# Substitutions at an antibody–kinase interface

A glutamine in a short helix near the target's C-terminus anchors the view of this site: both CDR-H1 and CDR-H3 of the starting antibody Fv hydrogen-bond to it. The target is a protein kinase domain-containing protein from fabids, possibly only part of it. All structures here are models, and the binding effects estimated from them have not been tested experimentally.

Target sequence: MEMNENCDVYSFGVVTLEVIMGKHPGDLISLLSSSSSSSATTSTAHGILLKDVLDQRLEPPRNQVARIVASVAKLAFACLETNPQSRPTMQQISRELSIKRSPLSEMFGEITLGQLLV

Starting design: VH: QVQLVQSGAEVKKPGASVKVSCKASGYTLISFAIHWVRQAPGQGLEWMGRIYPNSGNTKYAPRLQDRVTMTRDTSTSTVYMELSSLRSEDTAVYYCARWDNLTESLDYWGQGTTVTVSS VL: DVVMTQSPLSLPVTLGQPASISCKSSQSLDDDDYLALLNWFQQRPGQSPRRLIYEVSIRASGVPDRFSGSGSGTDFTLKISRVEAEDVGVYYCMQTSHEPYTFGQGTRLEIK

Co-folded model of the target and the binder:
Amino acid sequence: MEMNENCDVYSFGVVTLEVIMGKHPGDLISLLSSSSSSSATTSTAHGILLKDVLDQRLEPPRNQVARIVASVAKLAFACLETNPQSRPTMQQISRELSIKRSPLSEMFGEITLGQLLV
Amino acid sequence: QVQLVQSGAEVKKPGASVKVSCKASGYTLISFAIHWVRQAPGQGLEWMGRIYPNSGNTKYAPRLQDRVTMTRDTSTSTVYMELSSLRSEDTAVYYCARWDNLTESLDYWGQGTTVTVSS
Amino acid sequence: DVVMTQSPLSLPVTLGQPASISCKSSQSLDDDDYLALLNWFQQRPGQSPRRLIYEVSIRASGVPDRFSGSGSGTDFTLKISRVEAEDVGVYYCMQTSHEPYTFGQGTRLEIK
């Protein structure tokens, strides 16, 4: 059975979130899916801080690790887009992860899920 | 469409205070920091500071930190900038602008609010 | 504070010709660990500023490819390959590498 590239991309998104959160992301995905269709619910969920959904058993990421976590989280949410045609390809994901960028400042603690869903 | 709509023009006397509002629409206010930047007549732009509407955390430019206060009302999707002890050199157009932590830059700007300080 | 100095302050250009605006910082905006956070904004007559470029050279969404940014350290450049009538306005560089964030004094681009 051949896997659809769009299904592979979605599965990558789910696994990636699970790794950075330290738990299955189903509740979060459900919350954000509902929120994207409603303005009131959208405003509450989009204010959730990225640092607060990460695996809390680990120390908060810093500098270059913080950049990587933020970039990976943004890509993961893009992979979970309900419209499969809106999802990145695996080649685009690989290219985006290869781009070298400066370490994130201490503003990592202010990154919201709303910023990542654009 | 992301929009930042600011309150109308103000005329103030020296020593008074002014409070400018910035209402966000087309996105969720608490997701992004809002920065304030002003532009005196015939002059360039000056960064005043920022508020993170989610937490209410603020940071102000050192030149202004004794006189500027930024607040928010998340129920109306609005942030505010208040500047006290006004002087003639505070005459400027005041802008709110949205900050994107991922690009570390200002991506959308309000239309500006003219504040005139004269006796 | 980091002082940002633009040149020229006034730039008359013939339609269809290139334009180049310089922005110099009083101290380096990058180092071994961090890339420069240098931005360019356009302010058309009677309008608020609009983001053109962030991180020195990355065009913002919707910005035509005739705009390009380059530079490092203390020296940065905005180029317009072929000036169009809609490009009239004032151009500002802004650094966000060091607090407080600071802007250049602006370059007024005009069609002659």

Binder residues are marked VH or VL and numbered sequentially along each chain; unmarked residues, such as that glutamine, Gln115, are the target's. Each variant is built on and compared with the working design, the best so far.

## VH Asn57Arg + VH Leu102Thr

VH Asn57 grazes Glu110. VH Leu102, in CDR-H3, lies against Lys74 and Leu116 while its backbone hydrogen-bonds to Arg67 and Arg101. The pair is predicted to be strongly deleterious. No reliable pose emerges, so lost hydrophobic packing is only a possible explanation.

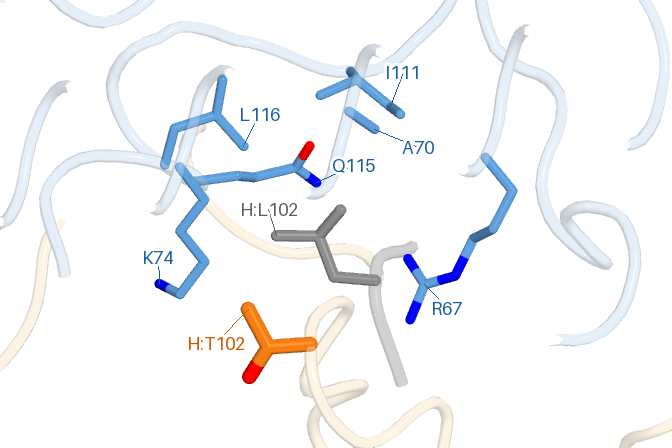
VH Leu102Thr, old side chain gray and new orange, with target residues including Lys74 and Leu116 in blue. Each close-up shows one of several predicted models, with close polar atoms joined by dashes; only those that persist from model to model count as bonds in the text.

## VL Asp33Phe + VL Leu35Ser

In CDR-L1, VL Asp33 brushes Pro103, and VL Leu35 rests on Arg101 and Ser102. This variant is expected to hurt binding badly. The model cannot place it with confidence, leaving the cause unresolved.

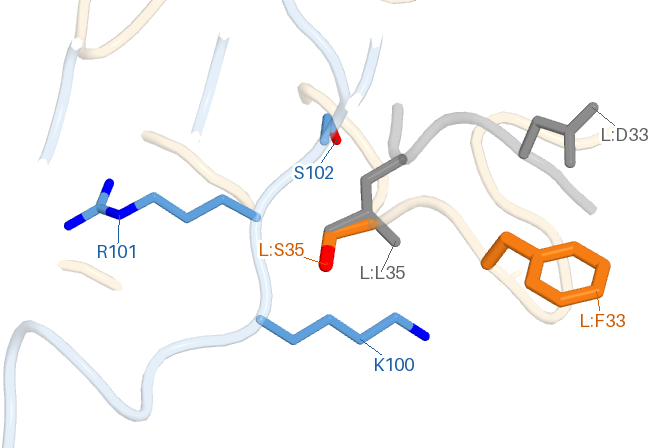
VL Asp33Phe + VL Leu35Ser beside Lys100, Arg101 and Ser102.

## VH Phe32Thr + VH Ser55Arg

VH Phe32, in CDR-H1, leans on Gln115, while VH Ser55, in CDR-H2, just reaches Glu110. The change is computed to be unfavorable. VH Arg55 forms a salt bridge with Glu106, but VH Thr32 only skims Met107 and Gln115. The binder shifts, and VH Ser31 loses its hydrogen bonds to His46 and Thr112, which probably outweighs the new charge pair.

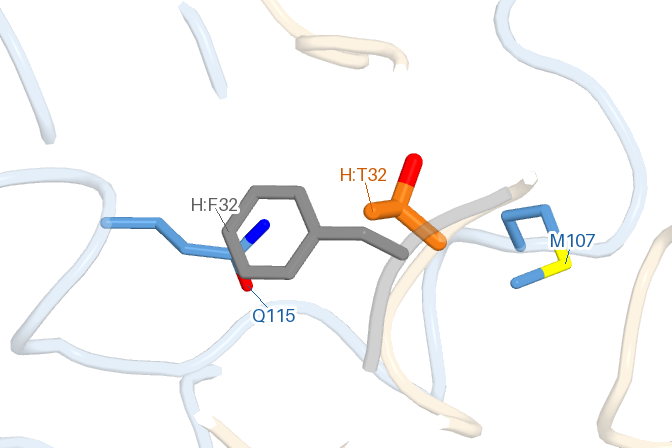
VH Phe32Thr near Met107 and Gln115, with the old binder overlaid on the new pose.

## VH Phe32Ser + VH Tyr52Arg

The two rings sit against Gln115 and Glu110, respectively. By the model, this variant is less likely to bind. VH Ser32 hydrogen-bonds to Gln115, and VH Arg52 meets Met107 and pairs with Glu106, yet the pose moves and CDR-H1 loses contacts with His46 and Gly47. New polar bonds again seem a poor trade for aromatic packing.

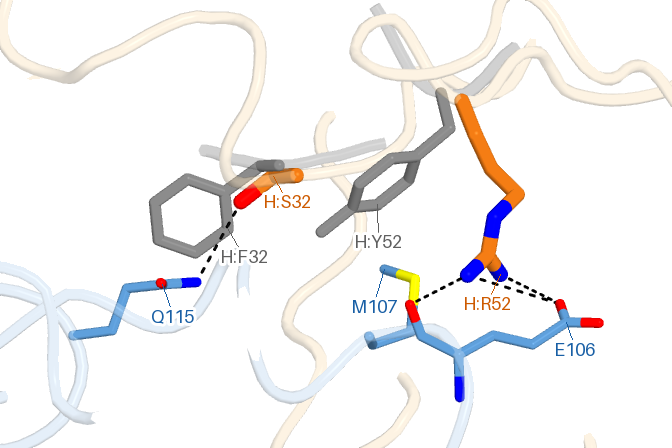
VH Phe32Ser + VH Tyr52Arg near Glu106, Met107 and Gln115, with the old binder overlaid on the new pose.

## VH Phe32Tyr + VL Asp33Val

VH Phe32 contacts Gln115, and VL Asp33 lies at the edge of Pro103. The pair is predicted to be neutral and is not kept. VH Tyr32 preserves the Gln115 packing, consistent with a ring being what matters there. VL Val33 stays peripheral, near Asn63 and Pro103.

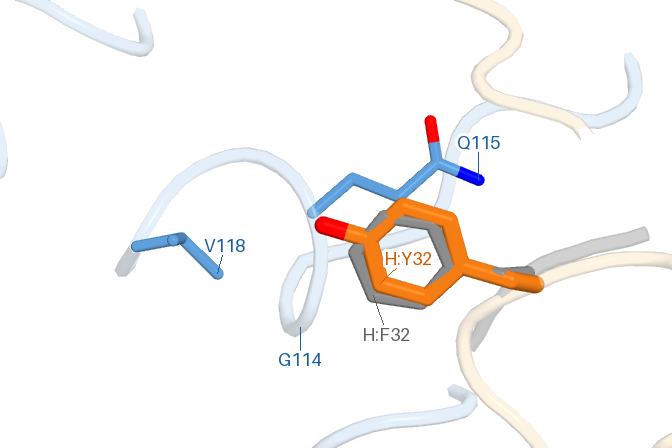
VH Phe32Tyr beside Gly114, Gln115 and Val118.

## VH Ser31Gln + VH Arg50Ile

VH Ser31 sits on Gly114, hydrogen-bonds to the His46 backbone, and uses its own backbone to bond with Thr112 and Gln115. VH Arg50, in CDR-H2, touches Met107. The result is computed to be highly unfavorable. There is no dependable pose to inspect, though glutamine may be too long for so close an approach.

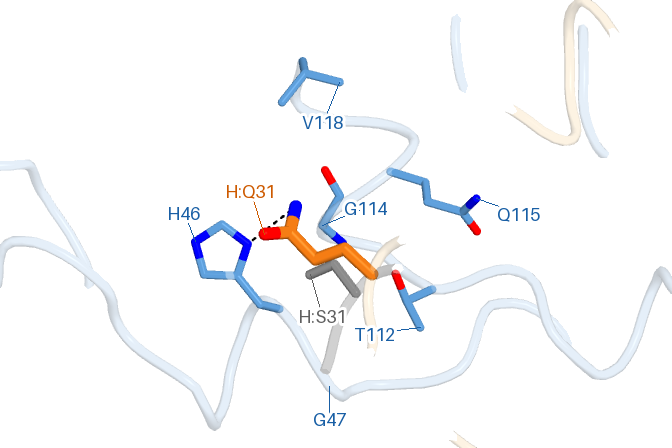
VH Ser31Gln among His46, Thr112, Gly114 and Gln115.

## VH Asn54Tyr + VL Asp33Glu

VH Asn54, in CDR-H2, hydrogen-bonds to the Gly47 backbone; VL Asp33 grazes Pro103. These substitutions are expected to hurt. VH Tyr54 gives up that bond for a glancing contact with Glu110, while VL Glu33 behaves much as aspartate does. The missing bond is the likelier cause.

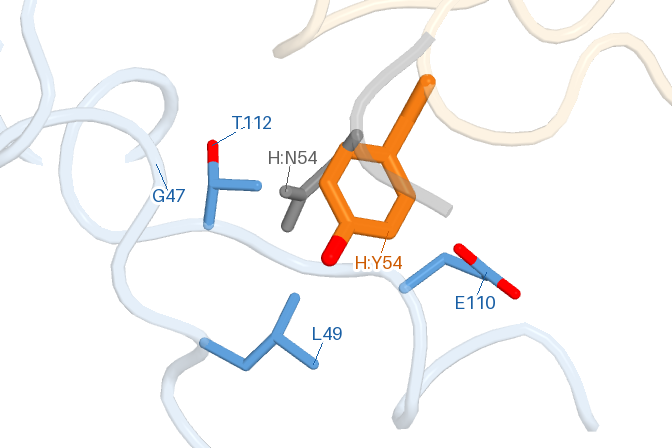
VH Asn54Tyr near Gly47, Leu49 and Glu110.

## VH Ser31Trp + VH Arg50Leu

VH Ser31 links His46 with Thr112, Gly114 and Gln115, and VH Arg50 lies on Met107. The model makes this variant far less likely to bind. Its placement is uncertain; crowding by the indole and removal of the arginine are both plausible causes.

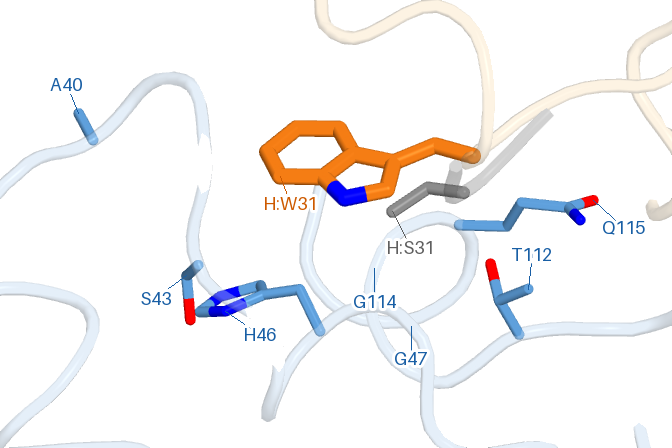
VH Ser31Trp among Ser43, His46, Gly114 and Gln115.

## VH Ser31Thr + VH Asp100Gly

VH Ser31 bonds to His46, Thr112 and Gln115, whereas VH Asp100, in CDR-H3, hardly reaches Gln115. Binding is predicted to be essentially unchanged, so the working design stands. VH Thr31 keeps the backbone bonds and Gly114 packing but not the His46 bond, and VH Thr28 also loses its packing against His46. The serine's bond to His46 may therefore be dispensable.

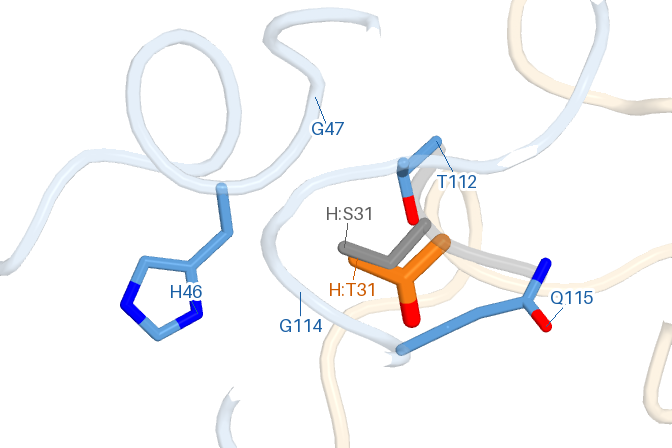
VH Ser31Thr beside His46, Thr112, Gly114 and Gln115.

## VH Ile30Lys + VH Ser31Asn

These CDR-H1 neighbors rest on Gly47 and Gly114, respectively, with the serine also making its hydrogen bonds. The pair is predicted to be deleterious. No trustworthy pose explains why, but glycines let a loop come close, perhaps leaving little room for longer polar side chains.

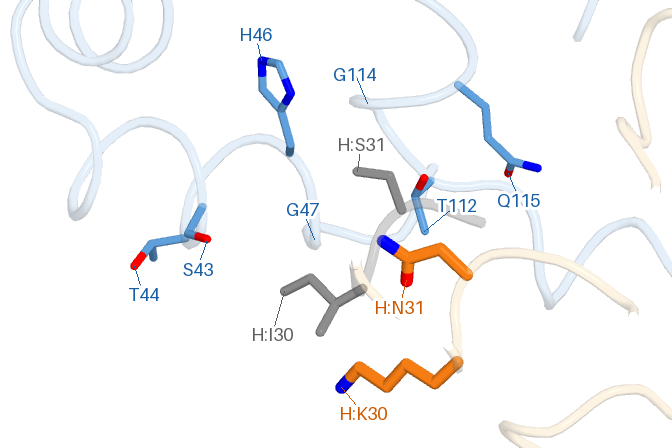
VH Ile30Lys + VH Ser31Asn near Ser43, His46, Gly47 and Gly114.

## VH Ser31Ala + VL Leu35Gly

VH Ser31 contacts His46, Thr112, Gly114 and Gln115; VL Leu35 covers Arg101 and Ser102. This combination is expected to help and becomes the working design. VH Ala31 retains the backbone bonds and Gly114 packing without a hydroxyl, and the VL Gly35 backbone hydrogen-bonds to Ser102. Smaller side chains may let the loops settle closer, although neither substitution can be credited alone.

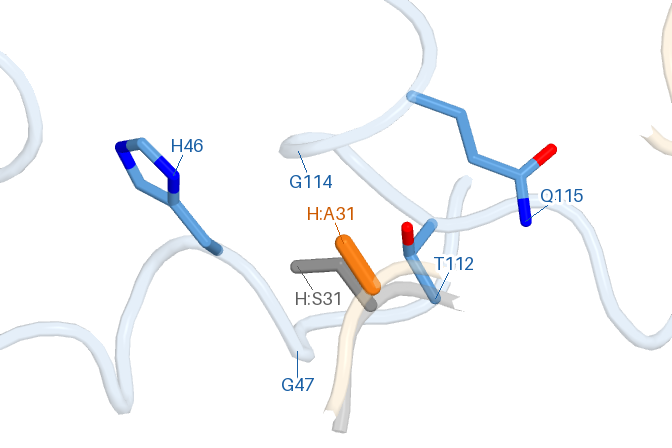
VH Ser31Ala beside His46, Thr112, Gly114 and Gln115.

## VH Trp99Phe + VH Glu104Val

In the working design's CDR-H3, VH Trp99 only brushes Met107, and VH Glu104 lies against the target's Leu104 and Met107. The pair is computed to be strongly favorable and is carried forward. Both new side chains press against Met107. Elsewhere, VH Ile30 gains contact with Ser43, and VL Glu55 bonds to the Ser102 backbone. Compact nonpolar groups probably suit the methionine better than a bulky indole and a carboxylate, which is costly to remove from water.

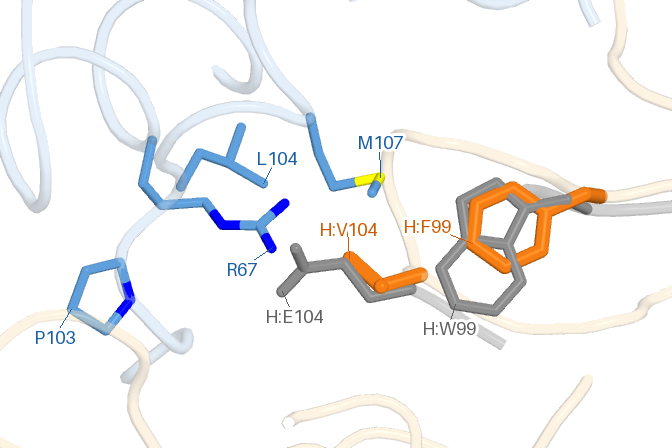
VH Trp99Phe + VH Glu104Val near the target's Pro103, Leu104 and Met107.

## VH Val104Met + VL Gly35Asp

VH Val104 rests on Met107, while VL Gly35 now only skims Ser102 and Pro103. The change is expected to hurt considerably. VH Met104 still meets Met107, and the VL Asp35 backbone bonds to Ser102. However, VH Phe99 loses its packing with Met107, as does VH Asn101 with Glu110 and Ile111. Added bulk at either position may unseat CDR-H3.

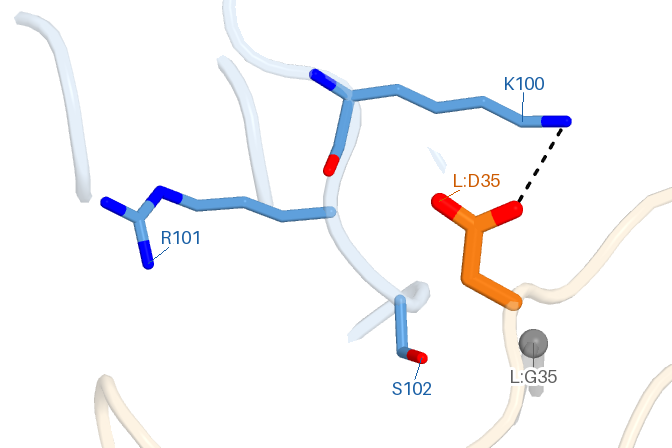
VL Gly35Asp near Lys100, Arg101 and Ser102, with the old binder overlaid on the new pose.

## VH Ala31Phe + VL Tyr34Asp

VH Ala31 fits against His46 and Gly114, its backbone bonded to Thr112 and Gln115. VL Tyr34 touches Ser105. By the model, binding becomes much less likely. The pose is unresolved; crowding at VH position 31 would fit the earlier variants, but losing the tyrosine could also contribute.

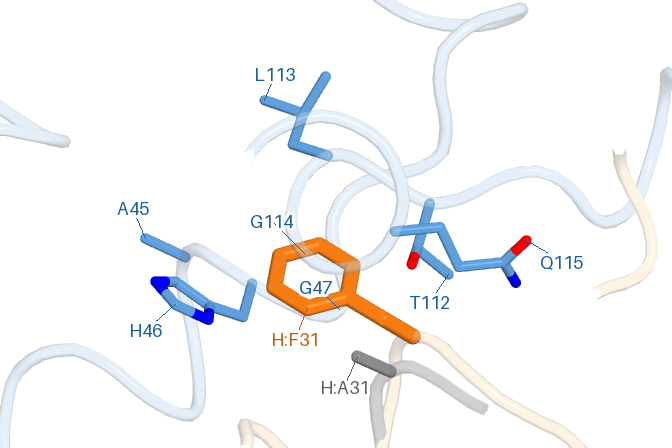
VH Ala31Phe near His46, Thr112 and Gly114, with the variant overlaid on the earlier design's pose.

## VH Ser31Ala + VH Trp99Phe + VH Glu104Val + VL Leu35Gly

The best design overall carries these four substitutions. Its interface is modeled with confidence, and it is predicted to be far more likely to bind than the starting design.

Final design: VH: QVQLVQSGAEVKKPGASVKVSCKASGYTLIAFAIHWVRQAPGQGLEWMGRIYPNSGNTKYAPRLQDRVTMTRDTSTSTVYMELSSLRSEDTAVYYCARFDNLTVSLDYWGQGTTVTVSS VL: DVVMTQSPLSLPVTLGQPASISCKSSQSLDDDDYGALLNWFQQRPGQSPRRLIYEVSIRASGVPDRFSGSGSGTDFTLKISRVEAEDVGVYYCMQTSHEPYTFGQGTRLEIK

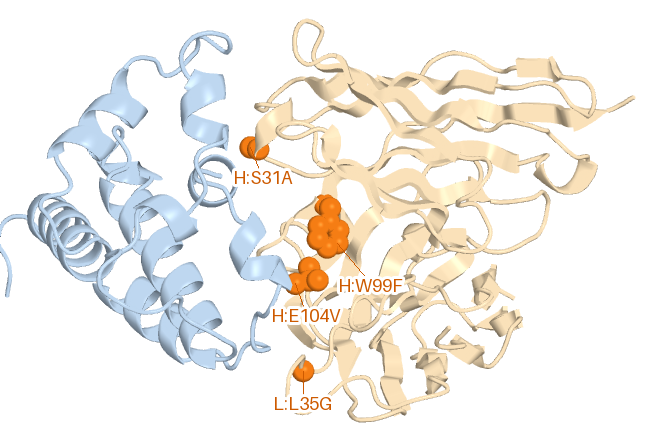
The final complex, with the target pale blue, the binder pale orange and the substituted side chains as orange spheres.

## What this target wants from a binder

The predictions favor a binder that surrounds Gln115 with the VH Ala31 backbone, an aromatic ring at VH position 32, a hydrogen-bonding VH Asn101 and a hydrophobic VH Leu102. Met107 is best matched by moderate-sized nonpolar side chains, here VH Phe99 and VH Val104. Arg67 and Arg101 take backbone bonds from VH Leu102 and salt bridges from the acidic VL Glu55, while VH Tyr52 lies against Glu110.

Small residues are favored where the loops approach closely: alanine at VH position 31, with serine or threonine tolerated, and glycine at VL position 35. The models argue against larger residues at these positions, against removing the ring at VH position 32 or the leucine at VH position 102, and against gaining a Glu106 salt bridge at the expense of CDR-H1 contacts. Because every variant pairs two substitutions, each single-position preference remains an inference.